The target is a DUF4325 domain-containing protein from Cyanophyceae.

Target sequence: MNVNVLTSSPAKSSDNNSIAIVIQEAIGKSRGLWEHEGQKIYDLMAPAFKSGKKVILSFEGLENITWSFVTKSVGQLYQWFPEEEIEAKLTLADIPPDQVEFIEEVVETKKAYLQDPEQFKKPMSDEELERLRQKNPGNPWLEMAGIFKDDPLFDDMLAYIEEYRRELDAELEEYDRQLDAEAEGK

Starting binder sequence: SRLILEILFFMGVPEEIIDQVSQFLKLLPPEASAEEQIEVAQAVLEAQGYDVDNPGKAVKGDLTEDELEEDPKVQEALDRAQRGAISLPVVN

All structures and effects on binding described here were computed predictions, not measurements.

Due to L5R+E15L, the predicted interaction was reinforced, and this design became the current lead. In the binder's second helix, Leu15 retained the glutamate's contacts with target Met157 and Tyr160 and added Ile161. Leucine plausibly suited this nonpolar patch better than a charged side chain did. In the first helix, Arg5 lay against target Leu158, whereas leucine had met Phe154.

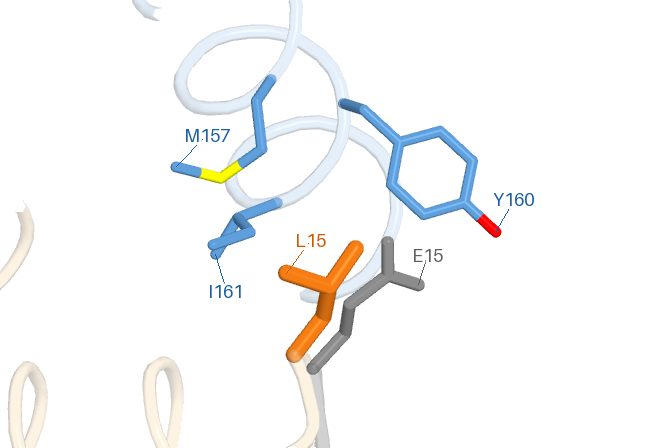
E15L beside target Met157, Tyr160 and Ile161, with the old side chain gray, the new one orange and the target blue. These views use one predicted model apiece and draw its polar contacts as dashes; the text goes by what most predictions agree on, which may be fewer bonds.

When L3A+E65Q was introduced, the modelled complex was weaker than that of the current lead. In the fourth helix, neutral Gln65 still touched target Trp34 but lost the salt bridge to Arg165. In the first, Ala3 scarcely reached target Ala145. Either loss could have been responsible.

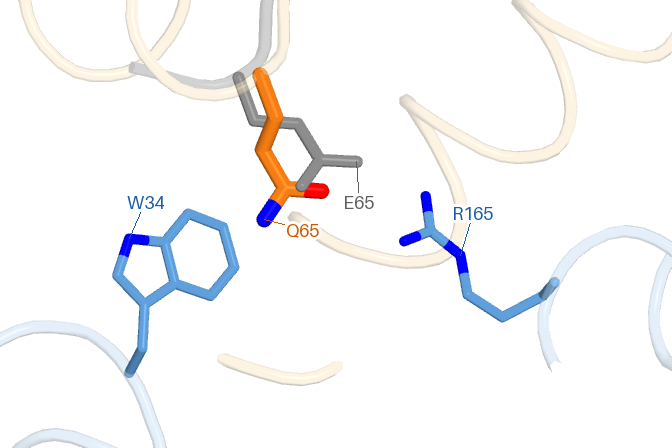
E65Q with target Trp34 and Arg165.

Introduced into the current lead, A34V+I38A produced essentially no net change in predicted binding and was not retained. Within the third helix, Val34 reached target Leu142 as the shortened Ala38 let go of it, keeping only Trp141. One nonpolar contact may have compensated for the other.

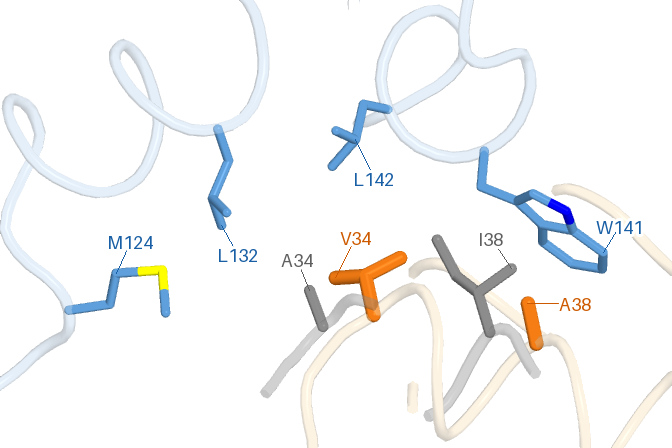
A34V+I38A among target Met124, Leu132, Trp141 and Leu142.

Introducing L8I+Q82E lowered predicted binding. Ile8 preserved the first helix's contact with target Trp141. In the fifth helix, Gln82 had hydrogen-bonded to the backbone of target Ile65 and Trp67 and rested against Thr66 and Phe102; Glu82 kept only Phe102. A carboxylate cannot donate hydrogen bonds as an amide does, which probably mattered here.

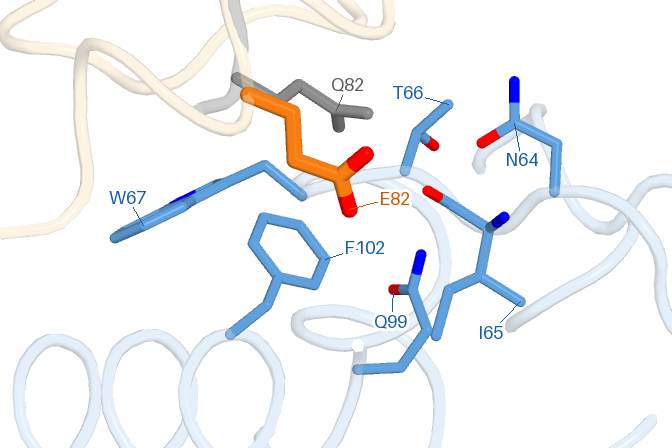
Q82E near target Ile65, Thr66, Trp67 and Phe102.

With F9V+L15M, the computed interaction was largely undisturbed, and the lead stood. Val9, though smaller than phenylalanine, still met target Phe148, Phe154 and Met157. Met15 kept target Tyr160 and Ile161 while exchanging Met157 for Tyr164. This surface apparently accepted nonpolar side chains of different shapes.

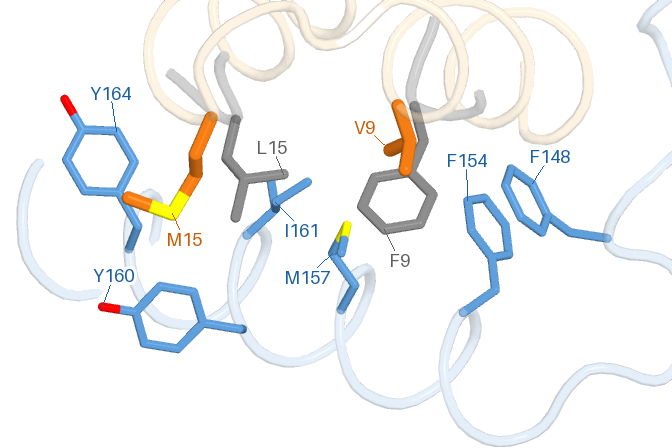
F9V+L15M along target Phe148, Phe154, Met157, Tyr160, Ile161 and Tyr164.

When R5A+F10L was introduced, the modelled complex was about as tight, so neither replacement was kept. Leu10 reproduced the phenylalanine's contacts with target Met144, Ile147 and Phe148, while Ala5 only grazed target Phe154 and Leu158. Neither the aromatic ring nor the arginine seemed essential.

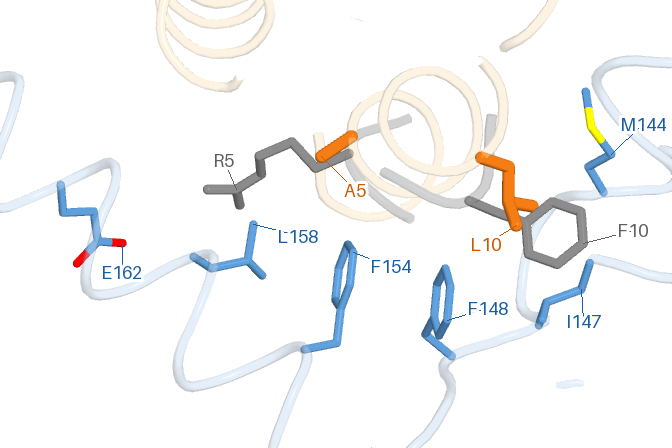
R5A+F10L with target Met144, Ile147, Phe148, Phe154 and Leu158.

Introduced into the current lead, Q42K+Q75I produced a large gain in predicted binding and was carried forward. Lys42, in the third helix, lay against target Trp141 as glutamine had. Ile75, in the fifth, gave up a hydrogen bond to target Arg31 but stayed against its side chain, whose aliphatic stem can accommodate a nonpolar neighbor. These modest contact changes did not explain so large a gain.

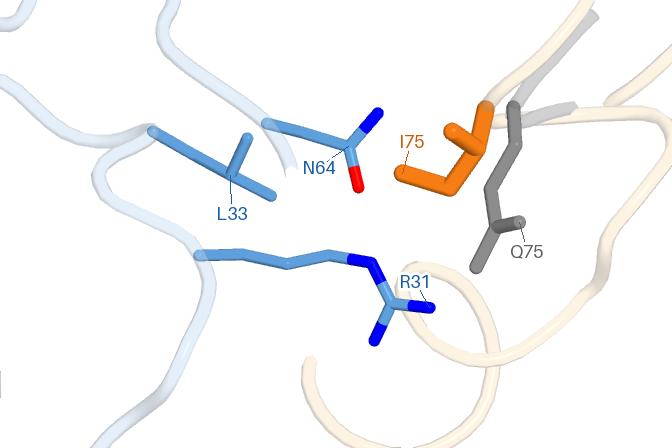
Q75I beside target Arg31, Leu33 and Asn64.

Introducing A41F+E69V reduced predicted binding. In the fourth helix, Glu69 had formed a salt bridge with target Lys29 and a hydrogen bond with Trp34; valine could make neither and kept only the Leu33 contact. In the third helix, bulky Phe41 still met target Trp141, but binder Leu8 lost touch with that ring, possibly through crowding.

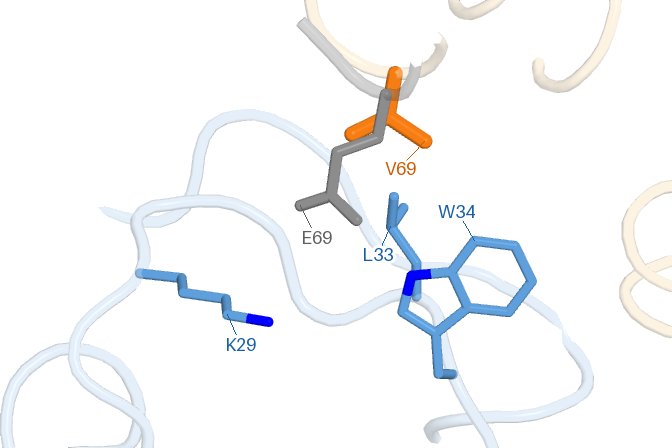
E69V with target Lys29, Leu33 and Trp34.

Due to R2Y+E69W, the modelled interaction was undermined. Near the binder's N terminus, Tyr2 touched target Phe154 and Leu158 but lacked the arginine's salt bridge to Asp155 and hydrogen bond to the Phe148 backbone. Trp69 spread across target Gly32, Trp34 and Thr66, and its backbone bonded to Arg31, but the Lys29 salt bridge disappeared. Aromatic bulk seemed a poor exchange for paired charges.

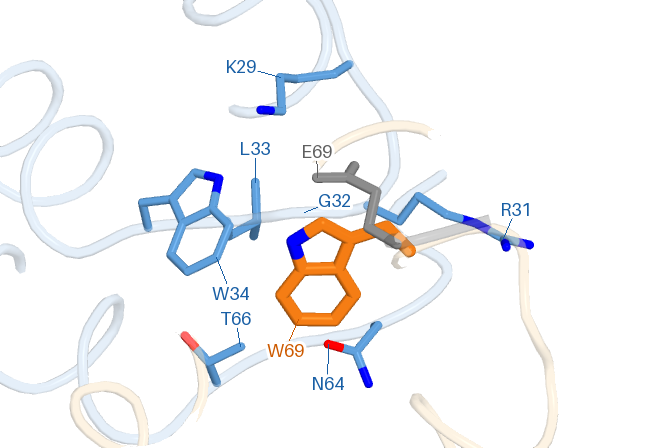
E69W among target Lys29, Arg31, Gly32, Trp34 and Thr66.

When K26G+I38V was introduced, the predicted complex was weaker. The contacts offered little explanation: Val38 still met target Trp141 and Leu142, and position 26 was only marginally in contact with target Ser68 before and after. Glycine may have destabilized the binder's second helix.

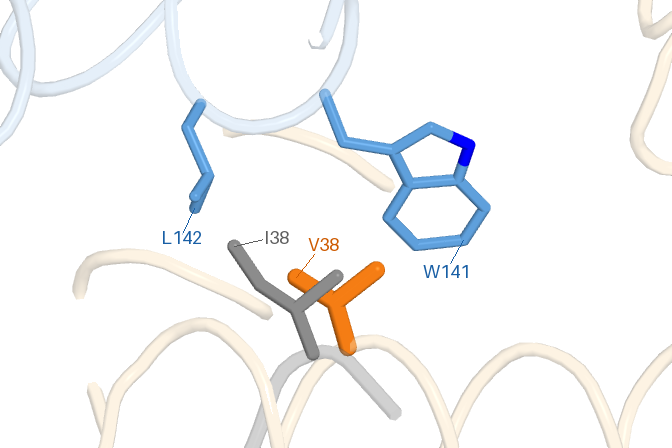
I38V against target Trp141 and Leu142.

Introduced into the current lead, E6V+I75Q produced a large loss in predicted binding. In the first helix, Val6 touched target Phe148, Phe154 and Leu158 but could not reproduce the glutamate's hydrogen bond to the Gly146 backbone. Gln75 remained against target Arg31, although it reversed part of the earlier successful pair. Both replacements may have contributed.

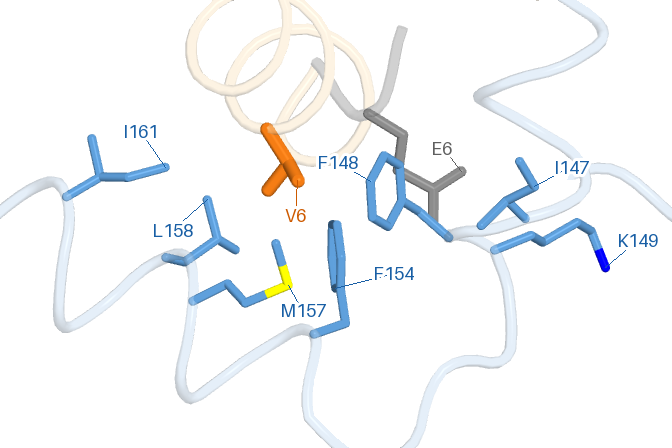
E6V near target Phe148, Phe154 and Leu158.

Introducing P29V+I75M sharply lowered predicted binding. Met75 lay against target Leu33 instead of Arg31. Val29, in the loop after the second helix, kept the proline's contact with target Trp67. Losing proline's rigidity, or seating a flexible methionine differently, might have been costly, but the contacts did not account for the size of the decline.

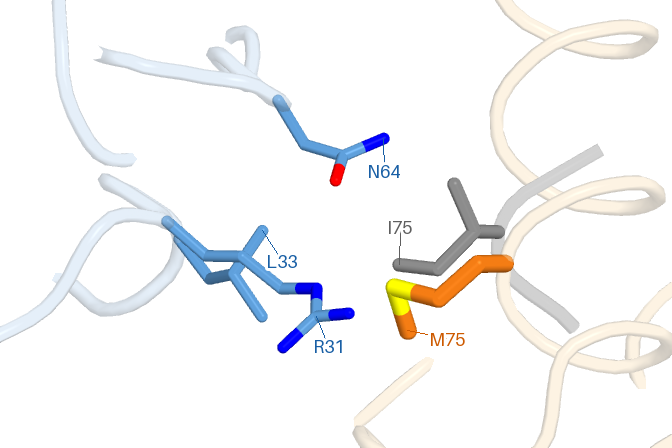
I75M with target Arg31, Leu33 and Asn64.

With I75A+N92Y, the predicted interaction was essentially undisturbed, and the lead was unchanged. Ala75 only brushed target Arg31 and Asn64, while binder Glu69 and Glu70 made new contacts with that arginine, perhaps compensating. C-terminal Tyr92 found no stable partner, where asparagine had grazed target Gln119. The tolerance of alanine argued against crediting the earlier gain simply to isoleucine's bulk.

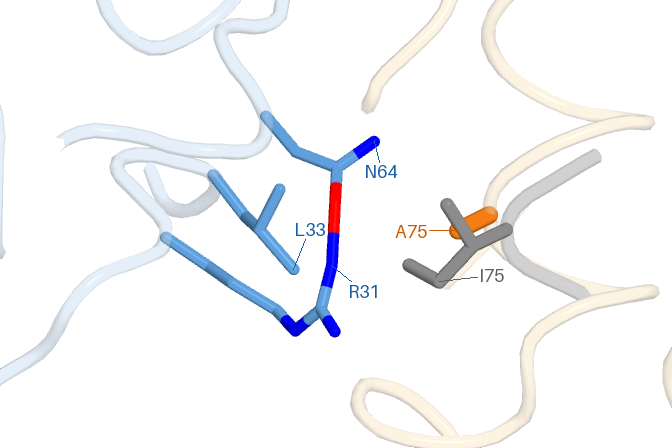
I75A beside target Arg31, Leu33 and Asn64.

When M11F+A34L was introduced, the modelled complex was tighter, and this design became the current lead. Both original side chains had made only glancing contacts. Phe11 now rested against target Pro140 and Trp141, while Leu34 reached target Met124, Leu132 and Leu142. Larger nonpolar groups probably filled underused space, though their separate contributions were unresolved.

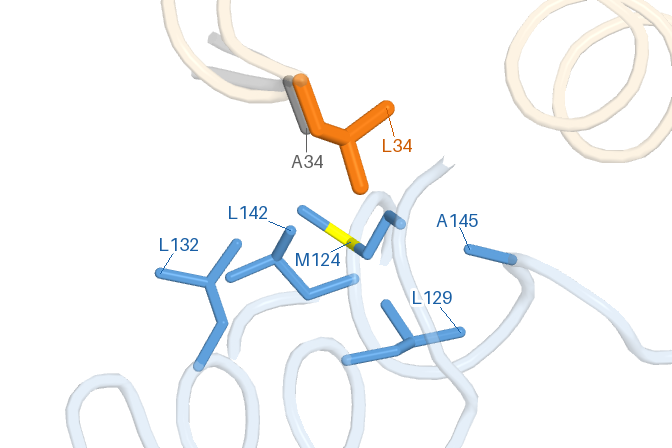
A34L among target Met124, Leu132 and Leu142.

Introduced into the current lead, R5L+L28E produced a steep loss in predicted binding. Leu5 kept the arginine's contact with target Leu158. Loop residue Leu28 had scarcely touched target Trp67; Glu28 met Thr71 and formed salt bridges with Lys72 and Lys110, but also approached the target's negatively charged Glu35. Repulsion or the cost of burying a charge may have outweighed the new pairings.

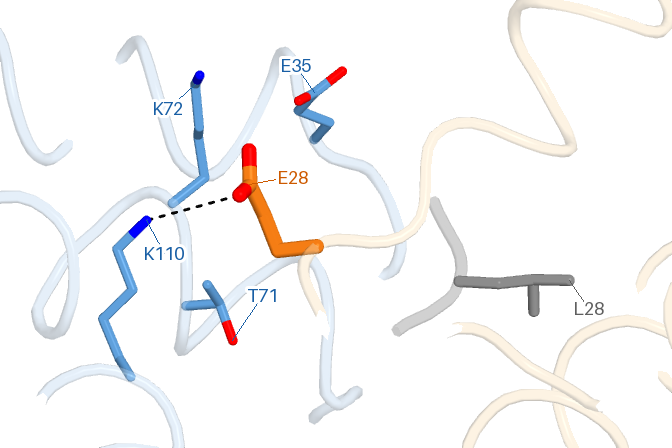
L28E near target Glu35, Thr71, Lys72 and Lys110, with the old binder laid onto the new pose.

Introducing E6N+L45M lowered predicted binding. In the current lead, Glu6 hydrogen-bonded to the backbone of target Gly146, Phe148 and Lys149. Shorter, neutral Asn6 lost these bonds and bonded to target Asp155 instead, suggesting that polarity alone was insufficient. In the third helix, Met45 also retained little of the leucine's contact with target Trp141.

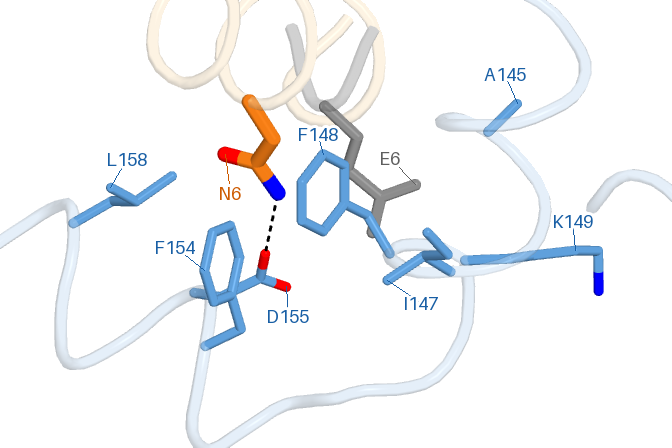
E6N with target Phe148, Lys149, Phe154, Asp155 and Leu158.

Due to E69Q+R83V, the computed interaction was weakened. Gln69 hydrogen-bonded to target Lys29 and Trp34 and escaped the like charge of Glu37, but surrendered the salt bridge. In the fifth helix, Arg83 had bonded to target Gln99 and the Asp98 backbone and leaned on Phe102; Val83 made no lasting contact. Either lost charge pairing or lost reach could have explained the result.

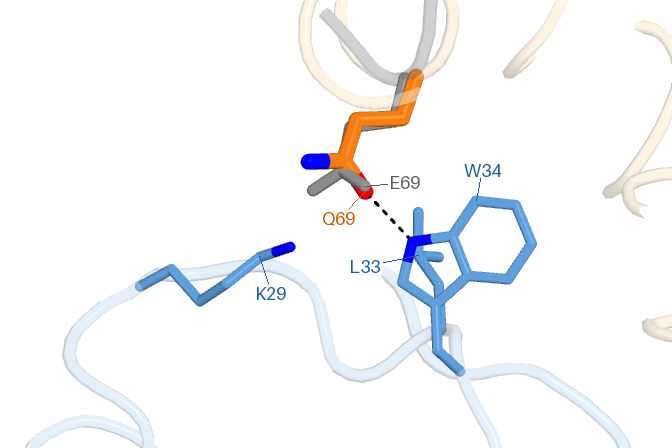
E69Q beside target Lys29, Leu33 and Trp34.

The best design overall carried L5R+M11F+E15L+A34L+Q42K+Q75I and was predicted to bind far better than the starting design, with a confidently modelled interface.

Final binder sequence: SRLIREILFFFGVPLEIIDQVSQFLKLLPPEASLEEQIEVAKAVLEAQGYDVDNPGKAVKGDLTEDELEEDPKVIEALDRAQRGAISLPVVN

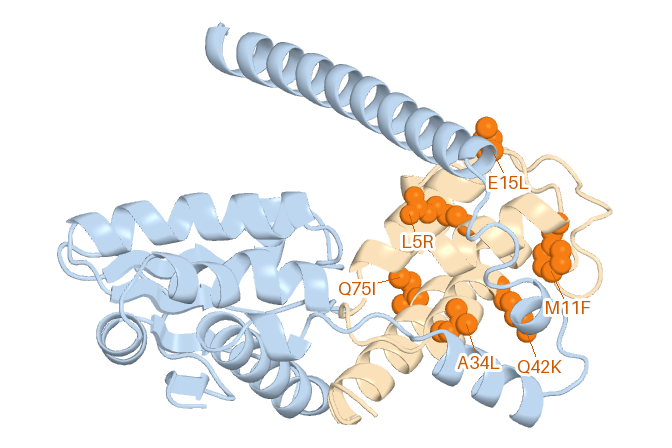
The final complex, with the target pale blue, the binder pale orange and side chains that differ from the start as orange spheres.

For this target, the predictions favored broad nonpolar coverage combined with well-placed polar groups, although paired replacements left individual contributions uncertain. Binder Phe11 and Leu34 covered the region around target Trp141 and Leu142, supported by Leu8, Ile38 and Leu45. Binder positions 9, 10 and 15 suited nonpolar side chains of varied shape against the target surface from Met144 to Ile161. Lys42 and Ile75 together accompanied the largest predicted gain; alanine was tolerated at 75, whereas designs with glutamine or methionine there fared much worse.

The favored polar groups on the binder were Glu6 against the target's Gly146–Lys149 backbone, the Gln82 amide against the backbone of Ile65 and Trp67, Arg83 beside Asp98 and Gln99, and Arg2, Glu65 and Glu69 opposite Asp155, Arg165 and Lys29, respectively. Designs that replaced any of these were predicted to bind less well. The predictions also cautioned against alanine at binder position 3, glycine at 26, a negative charge at 28, loss of Pro29, and added bulk at 41.